A binder for this DUF1254 domain-containing protein faces a mixed chemical problem. The site presents a strand edge with backbone hydrogen bonds to satisfy, a greasy helix rich in methionine and leucine, and a surface where aromatic side chains lie among charges of both signs.

Target sequence: MRRFGMGLWAIGLLMTAASAPPAVAQLQRNAIAAPADQPYRFRHSGLTIPAMLEGMPRGRIEQFGTDELDVFANYERGSDAITLYVYRNVSGAVPVWFDRAGASIETRRDMYGIATAAGPATAFAPPGQSVASGLMGAWSVSKPPYRGTGLALLPMGDWLVKVRYSSATHDGAGIAARLPAILSALTWPTGLAAAAPAQPIADCTTPLDFPKKAKLVRDEKSNMMSGLLGGMLQSMASDKLAEKDTPDADAQKPATWCRDPGPSPVGAVYRRDAALDSYLLAFSDAGRGAWVAPDMSGLLLGKKGGKRWSVALVDMAETSNYPPLTALPRPAEVLALVQQPAISTTRTWGDKTITLNGGAMPGRR

Starting minibinder, 73 residues: MLLRFSLKNPDNVDEIMVRLEKFMRGEMSPEEFFKALKKLSDPVPDNDESNREKFERILFGDDEYRDDDDRDR

Predicted structure:
Amino acid sequence: MRRFGMGLWAIGLLMTAASAPPAVAQLQRNAIAAPADQPYRFRHSGLTIPAMLEGMPRGRIEQFGTDELDVFANYERGSDAITLYVYRNVSGAVPVWFDRAGASIETRRDMYGIATAAGPATAFAPPGQSVASGLMGAWSVSKPPYRGTGLALLPMGDWLVKVRYSSATHDGAGIAARLPAILSALTWPTGLAAAAPAQPIADCTTPLDFPKKAKLVRDEKSNMMSGLLGGMLQSMASDKLAEKDTPDADAQKPATWCRDPGPSPVGAVYRRDAALDSYLLAFSDAGRGAWVAPDMSGLLLGKKGGKRWSVALVDMAETSNYPPLTALPRPAEVLALVQQPAISTTRTWGDKTITLNGGAMPGRR
Amino acid sequence: MLLRFSLKNPDNVDEIMVRLEKFMRGEMSPEEFFKALKKLSDPVPDNDESNREKFERILFGDDEYRDDDDRDR
Repeated sequence: MRRFGMGLWAIGLLMTAASAPPAVAQLQRNAIAAPADQPYRFRHSGLTIPAMLEGMPRGRIEQFGTDELDVFANYERGSDAITLYVYRNVSGAVPVWFDRAGASIETRRDMYGIATAAGPATAFAPPGQSVASGLMGAWSVSKPPYRGTGLALLPMGDWLVKVRYSSATHDGAGIAARLPAILSALTWPTGLAAAAPAQPIADCTTPLDFPKKAKLVRDEKSNMMSGLLGGMLQSMASDKLAEKDTPDADAQKPATWCRDPGPSPVGAVYRRDAALDSYLLAFSDAGRGAWVAPDMSGLLLGKKGGKRWSVALVDMAETSNYPPLTALPRPAEVLALVQQPAISTTRTWGDKTITLNGGAMPGRR
Repeated sequence: MLLRFSLKNPDNVDEIMVRLEKFMRGEMSPEEFFKALKKLSDPVPDNDESNREKFERILFGDDEYRDDDDRDR
């Protein structure tokens, strides 16, 4: 039997592609080396977390990737646990991601059984801040070992801090009573920019309408413009140059977010100021999603070309741009589009770059 | 082909914007624009596997793959 020819060895090399479960395990979680008996200071945010929290020793500190842009630390004792998350605030707003995290709790029947809210979510001022820019909530749960679980989400400059607390001894009301003490036990950075007030999210009063199927713009010039201009705008938004010309770069003007009641194949749809021509498709509960908005390159090129829509996939360190569309896309059309190659990718952290992918750009066919 | 542009150097940003403006005015063909951009860039070998893994993490991994072991306990 040949070991390197067309035999089982050649199929063995292809087994990584045939082994769908290993693709699931390809989520890159990396440990951060931190002595568990000492405080840990997050590299970029400056948040410092103690060795003990609520009588629980700290365990592992882990990150997605290696750049410390999406980090979490676990505290455990017995059946009680606190998890602290710090991730870059790259899309949406506190109400959006609080709603996503709350939905995640309410859908985890395998862990919580039936989660019953212990009252409405409440706004609070984060430690050292004067504006009620954070949200917190708590649930009584029906599945042992837990009696209660809680959630706090708050802004910390360019970061979001999420607190999860699950207890075998506290129900929802007990959890709600403890969340402020957990937050106060952390050492918070100073000199943070003012954050916008937060309110629990509500449904949008009118669902989005999708009268036309969104089709790819199959014009190479339009795709080169959209990919490059999209990348330049994303880079400028991360730089101080945009702050000279727009007050919204300072995040001083609060926006209202609502959840679109229409169907979504994954995650949920959120609209800033109930906009009819833009939305965020949130894929998870930690800042990542697809932003859909009018494509500015279409306005510059299309004096007669009509309106175009851009789709951008926003991650912690990069944003990927896709071919523009001829109509406001449905969430299912966005999900399908972002599974295709991006036409450009902008790194928004560290060594900032734009990468154009000419091979991904639709052209004449 | 992938073209990569560093944005830390403001001269690169300015040069890209100049070529983009000419392209928008119709003063360059798509081919001329691509060649001009190529002179401003460092070519990067294709690595579809790395981008695909990040893409799948964002779309399919967060809700189902990350929730059992160490997170949200």

All structures and outcomes here are computed, and none is a laboratory measurement. Each design makes one or two swaps in the baseline, the best binder so far.

## Design 1: F34V

Phe34, in the binder's second helix, rests against target Met224. As a result of F34V, predicted affinity is neither gained nor lost, and the baseline stands. The pose shifts, but valine still reaches Met224, suggesting that this contact needs no ring.

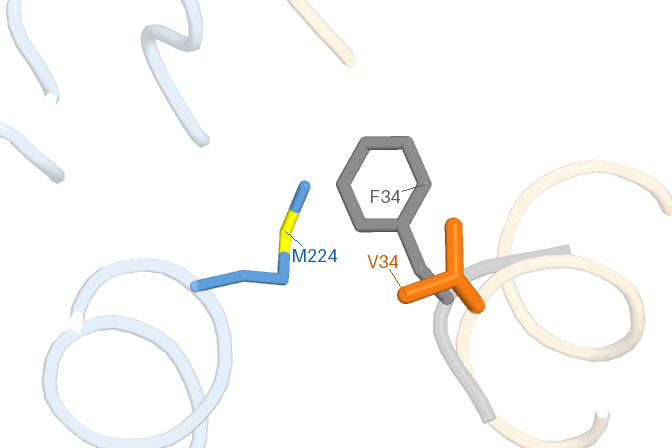
F34V beside target Met224, with the old binder laid onto the new pose, the old side chain gray, the new one orange and target residues blue. Dashes in these pictures mark polar contacts in a single prediction; the text follows the consensus of the predictions, so the two can differ.

## Design 2: S6D

Ser6, on the binder's strand, grazes target Lys352 and Thr353. When S6D is introduced, modelled binding improves, and the swap is kept. The pose shifts, yet aspartate touches the same pair just as lightly. Attraction to Lys352 is plausible, though the contacts do not explain the gain.

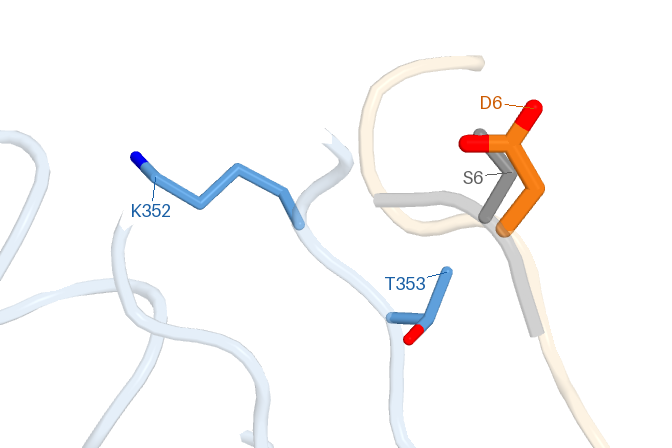
S6D near target Lys352 and Thr353.

## Design 3: N51A/D62G

Asn51, in the binder's third helix, hydrogen-bonds to the backbone of target Gln340 and touches Pro341. Binder loop residue Asp62 lies near target Asp285. Judged against the baseline, N51A/D62G confers improved predicted binding and is carried forward.

Ala51 fits against target Gln340 and Pro341, Gly62 makes only glancing contacts, and binder Arg57 gains a salt bridge to target Glu318. Relief of repulsion between the aspartates may help, but neither swap is tested alone.

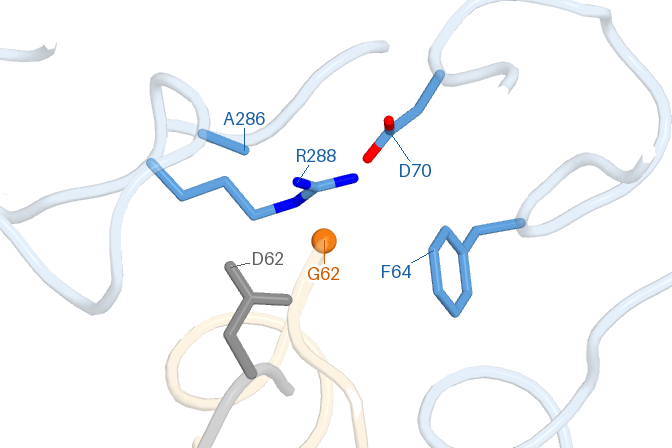
D62G among target Phe64, Asp70, Ala286 and Arg288, with the old binder laid onto the new pose.

## Design 4: F55W/E64R

Phe55, in the binder's third helix, nestles among target Phe283, Leu335, Val338 and Gln339. Glu64, in the binder's tail, pairs with target Arg108. With F55W/E64R, predicted affinity is lost, so both swaps are dropped.

Tryptophan retains only Gln339, while arginine finds target Phe64 and Asp70. The larger ring may fit the hydrophobic patch poorly, although the charge reversal could also contribute.

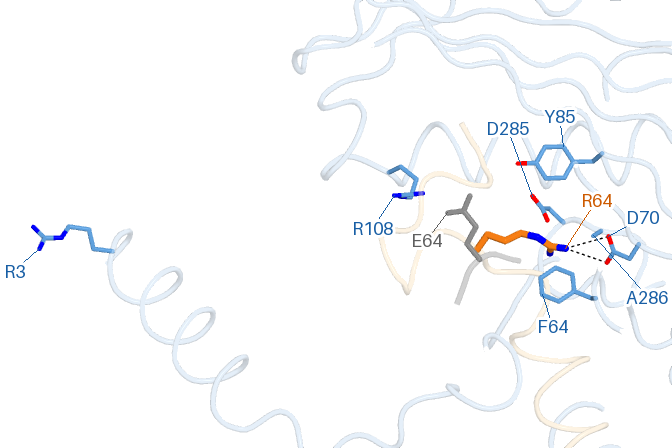
E64R with target residues including Phe64, Asp70 and Arg108.

## Design 5: F5W/L7F

Binder Phe5, on the strand, and Leu7, just beyond it, form backbone hydrogen bonds with target Ile354 and Lys352, and their side chains touch Leu356 and Ile354, respectively. Introducing F5W/L7F weakens computed binding, and the baseline stays.

Both backbone bonds survive, Trp5 adds target Ile354, and Phe7 adds target Met232 and Ser235. These extra contacts do not explain the loss, though added bulk might disturb the fit elsewhere.

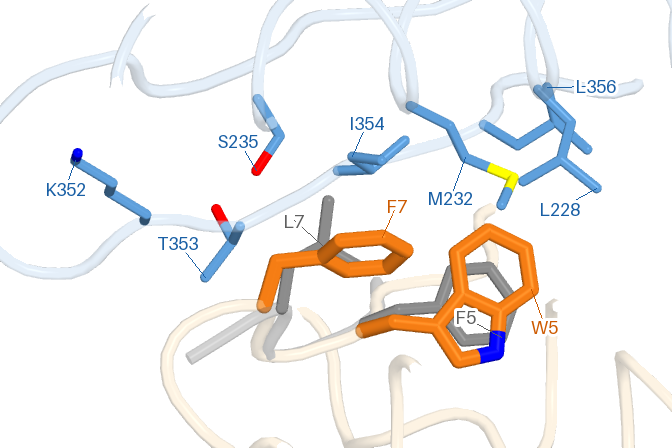
F5W/L7F with target residues including Met232, Ser235, Ile354 and Leu356.

## Design 6: E53K

Glu53, in the binder's third helix, has no lasting contact with the target. Relative to the baseline, E53K confers diminished predicted binding and is discarded. Lysine finds no partner either, while distant contacts lapse, including that of binder Phe23 with target Met224. Any effect of the charge reversal is presumably indirect.

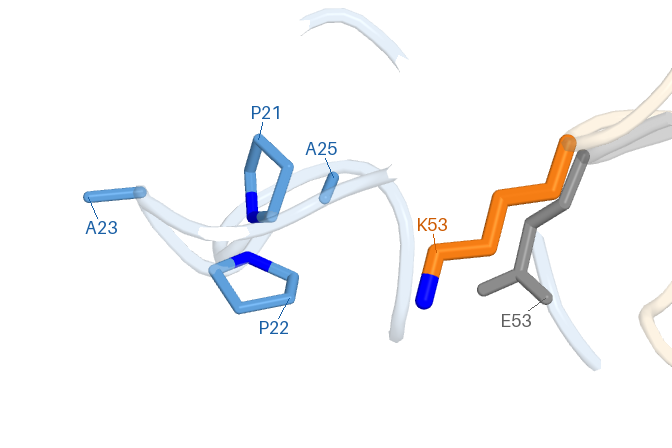
E53K near target Pro21, Pro22, Ala23 and Ala25.

## Design 7: E56R

Binder Glu56, a turn farther along, also lacks a steady partner. As a result of E56R, expected affinity falls, and glutamate stays. Arginine makes no stable contact, but the pose shifts and binder Asp72 loses its bonds to target Tyr85, Lys162 and Arg164. Reducing the binder's negative charge may be unfavorable near this partly basic surface.

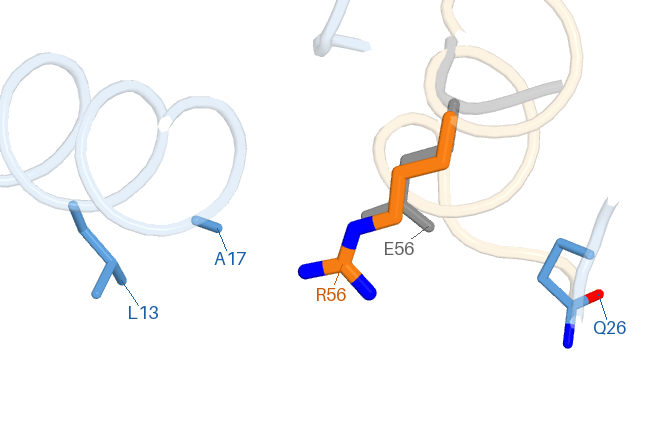
E56R near target Leu13, Ala17 and Gln26.

## Design 8: R4S/G61W

Arg4, on the binder's strand, lies against target Thr353, and Gly61, in its tail, brushes target Ser284 and Arg288. When R4S/G61W enters the baseline, modelled binding is essentially unchanged, and the pair is not kept.

Serine scarcely reaches the target strand, whereas tryptophan meets target Phe64, Gly65 and Arg288. A loss and a gain may cancel, or both swaps may matter little.

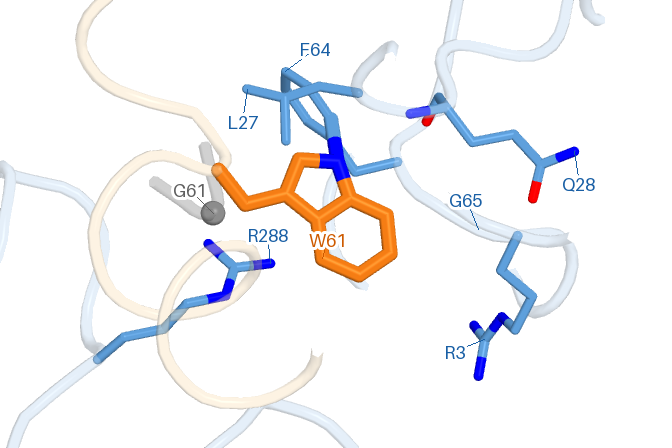
G61W with target residues including Phe64, Gly65 and Arg288.

## Design 9: L3Y/I16T

Binder strand residue Leu3 pairs through its backbone with target Leu356. Ile16, in the binder's first helix, contacts target Leu228 and Met232. Judged against the baseline, L3Y/I16T greatly diminishes predicted binding and is rejected.

Tyrosine preserves the backbone bond, but threonine loses Met232. A smaller, polar side chain probably suits this greasy helix less well, although this design alone cannot divide the cost.

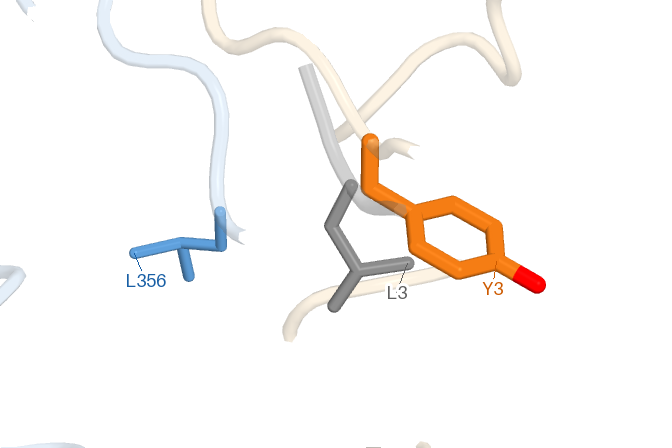
L3Y beside target Leu356.

## Design 10: L20Y/F34M

Leu20, in the binder's first helix, lightly touches target Met225 and Leu228, while binder Phe34 rests on target Met224. Computed affinity drops as a result of L20Y/F34M, so the baseline holds.

Tyrosine presses against both of its target neighbors and hydrogen-bonds to the Met225 backbone, and methionine keeps the Met224 contact. Nothing in these local contacts accounts for the decline.

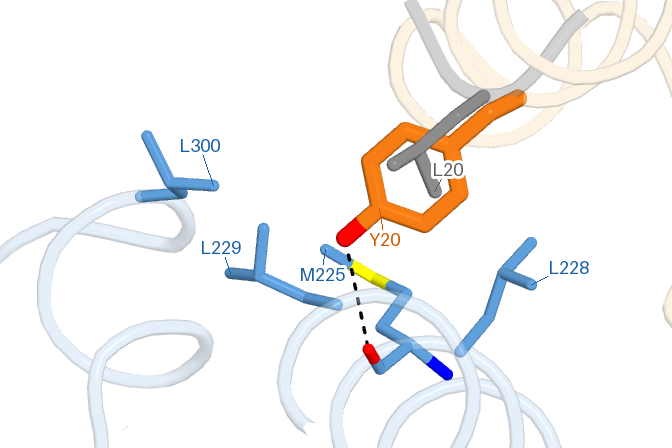
L20Y among target Met225, Leu228, Leu229 and Leu300.

## Design 11: F5T/D68Y

The ring of binder Phe5 lies on target Leu356, and Asp68, in the binder's tail, skims target Met1. When F5T/D68Y is introduced, predicted binding weakens, and neither swap is retained.

The pose shifts and tyrosine reaches target Met111. Threonine keeps the backbone bond to target Ile354 but leaves Leu356. Lost hydrophobic cover on the strand and lost negative charge in the tail are both possible causes.

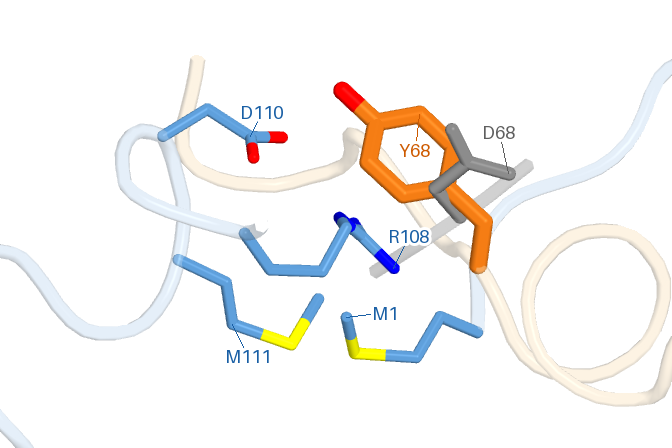
D68Y near target Met1, Arg108, Asp110 and Met111.

## Design 12: E53W/R73N

Binder Glu53 has no steady partner, but the terminal Arg73 is heavily engaged. It forms a salt bridge with target Glu76, touches Ala81 and Met111, and hydrogen-bonds to Tyr146, Tyr165 and Ser166. Compared with the baseline, E53W/R73N confers far weaker modelled binding and is set aside.

In a shifted pose, tryptophan touches target Ala23 and asparagine merely grazes target Asn74. Losing the arginine's network is a likely cost, but E53K shows that replacing Glu53 can itself do harm.

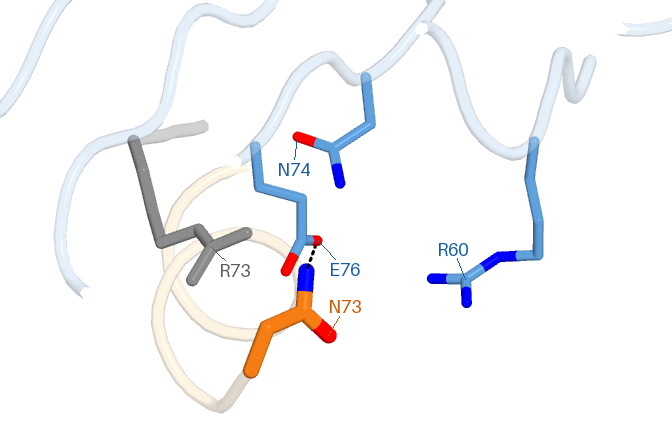
R73N near target Arg60, Asn74 and Glu76, with the old binder laid onto the new pose.

## Design 13: L3Y

Binder Leu3, the backbone partner of target Leu356, now changes alone. As a result of L3Y, predicted affinity is lost, and leucine remains. The bond to Leu356 persists, but the neighboring one between binder Met1 and target Gly358 disappears, so tyrosine may unsettle the strand's end. The loss is smaller than with L3Y/I16T, implying that I16T adds its own penalty there.

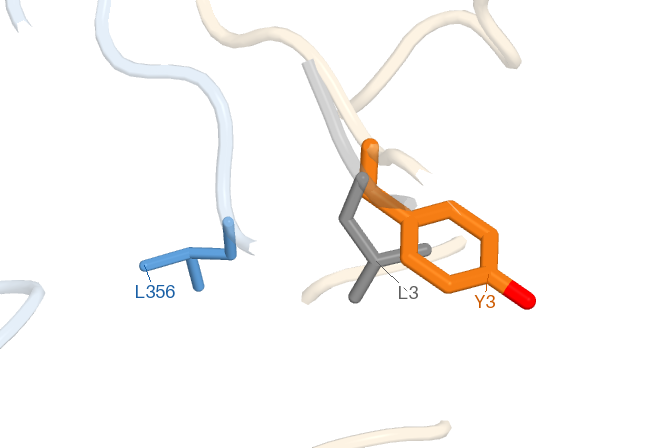
The single swap L3Y beside target Leu356.

## Design 14: M24D/G61S

Met24, in the binder's first helix, contacts target Met225 and Leu300, while binder Gly61 skims target Ser284 and Arg288. When M24D/G61S is introduced, computed binding improves, giving a new baseline.

The pose shifts. Asp24 touches target Met225 and Leu301 and makes a backbone hydrogen bond to Lys221, and Ser61 settles against target Arg288. An acid near that lysine and a small polar group beside the arginine could each help, but their effects cannot be separated.

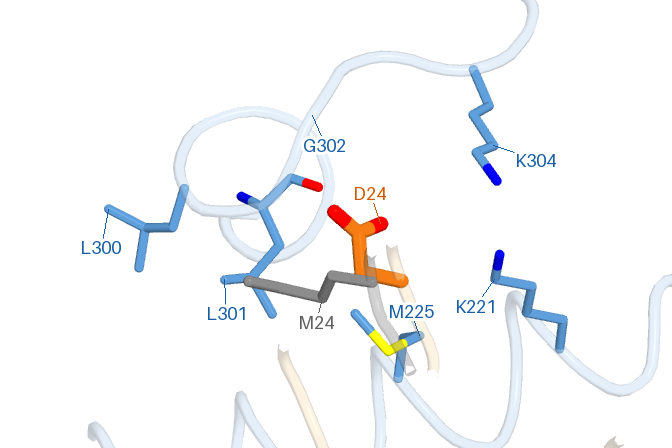
M24D with target residues including Lys221, Met225, Leu300 and Leu301.

## Design 15: K8D/F34K

Binder loop residue Lys8 hydrogen-bonds to the backbone of target Gly350 and touches Lys352, and binder Phe34 still meets target Met224. Judged against the baseline, K8D/F34K confers improved predicted binding and is adopted.

Lys34 keeps the Met224 contact and adds a salt bridge to target Glu220. Asp8 hydrogen-bonds to the backbone of target Lys352, although it approaches the like-charged Asp351. Lysine's hydrocarbon stem and charged tip may suit a methionine beside a glutamate, but the gain belongs to the pair.

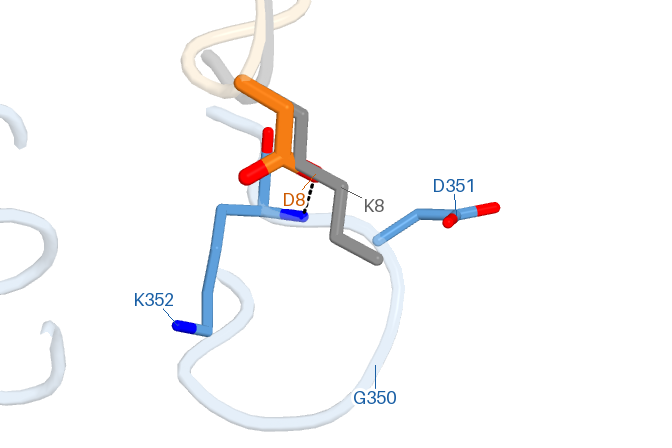
K8D beside target Gly350, Asp351 and Lys352.

## The resulting binder

The best design is Design 15, which carries S6D/K8D/M24D/F34K/N51A/G61S/D62G. It is predicted to bind far better than the starting design, and its interface is modelled with confidence.

Final sequence: MLLRFDLDNPDNVDEIMVRLEKFDRGEMSPEEFKKALKKLSDPVPDNDESAREKFERILFSGDEYRDDDDRDR

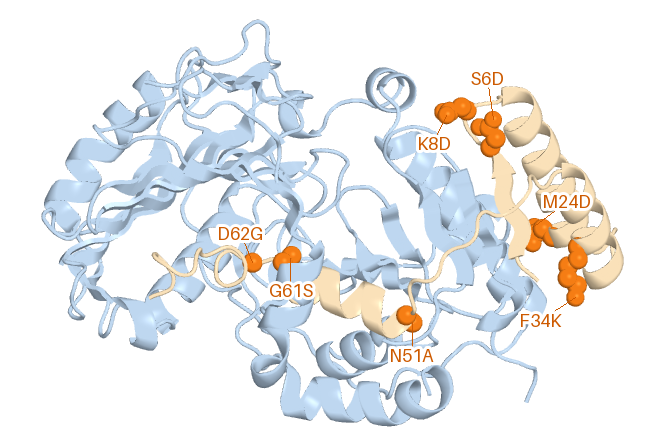
The final complex, with the target pale blue, the binder pale orange and side chains that differ from the start as orange spheres.

The predictions favor a binder strand that pairs with the target backbone from Lys352 to Gly358, keeping Leu3, Phe5 and Leu7, with aspartate at position 6. Against the target helix from Met224 to Met232, the favored binder presents hydrophobic Ile16, Met17, Leu20, Phe23, Phe33 and Leu37, with charged Asp24 and Lys34 alongside.

On the binder's third helix, Phe55, Ile58 and Leu59 cover the patch around target Phe283 and Leu313, while Arg57 pairs with target Asp315 and Glu318. The favored tail has small residues at 61 and 62, followed by acids that meet target Arg29, Arg60, Arg108 and Lys162. Binder Arg73 has no steady contact in the final model, so its role is uncertain.

The predictions argue against positive charge at binder positions 53 and 56, tyrosine at 3 and threonine at 16. Less directly, since the evidence comes from paired swaps, they discourage greater bulk at 5, 7, 20 and 55, even where a larger side chain touches more of the target.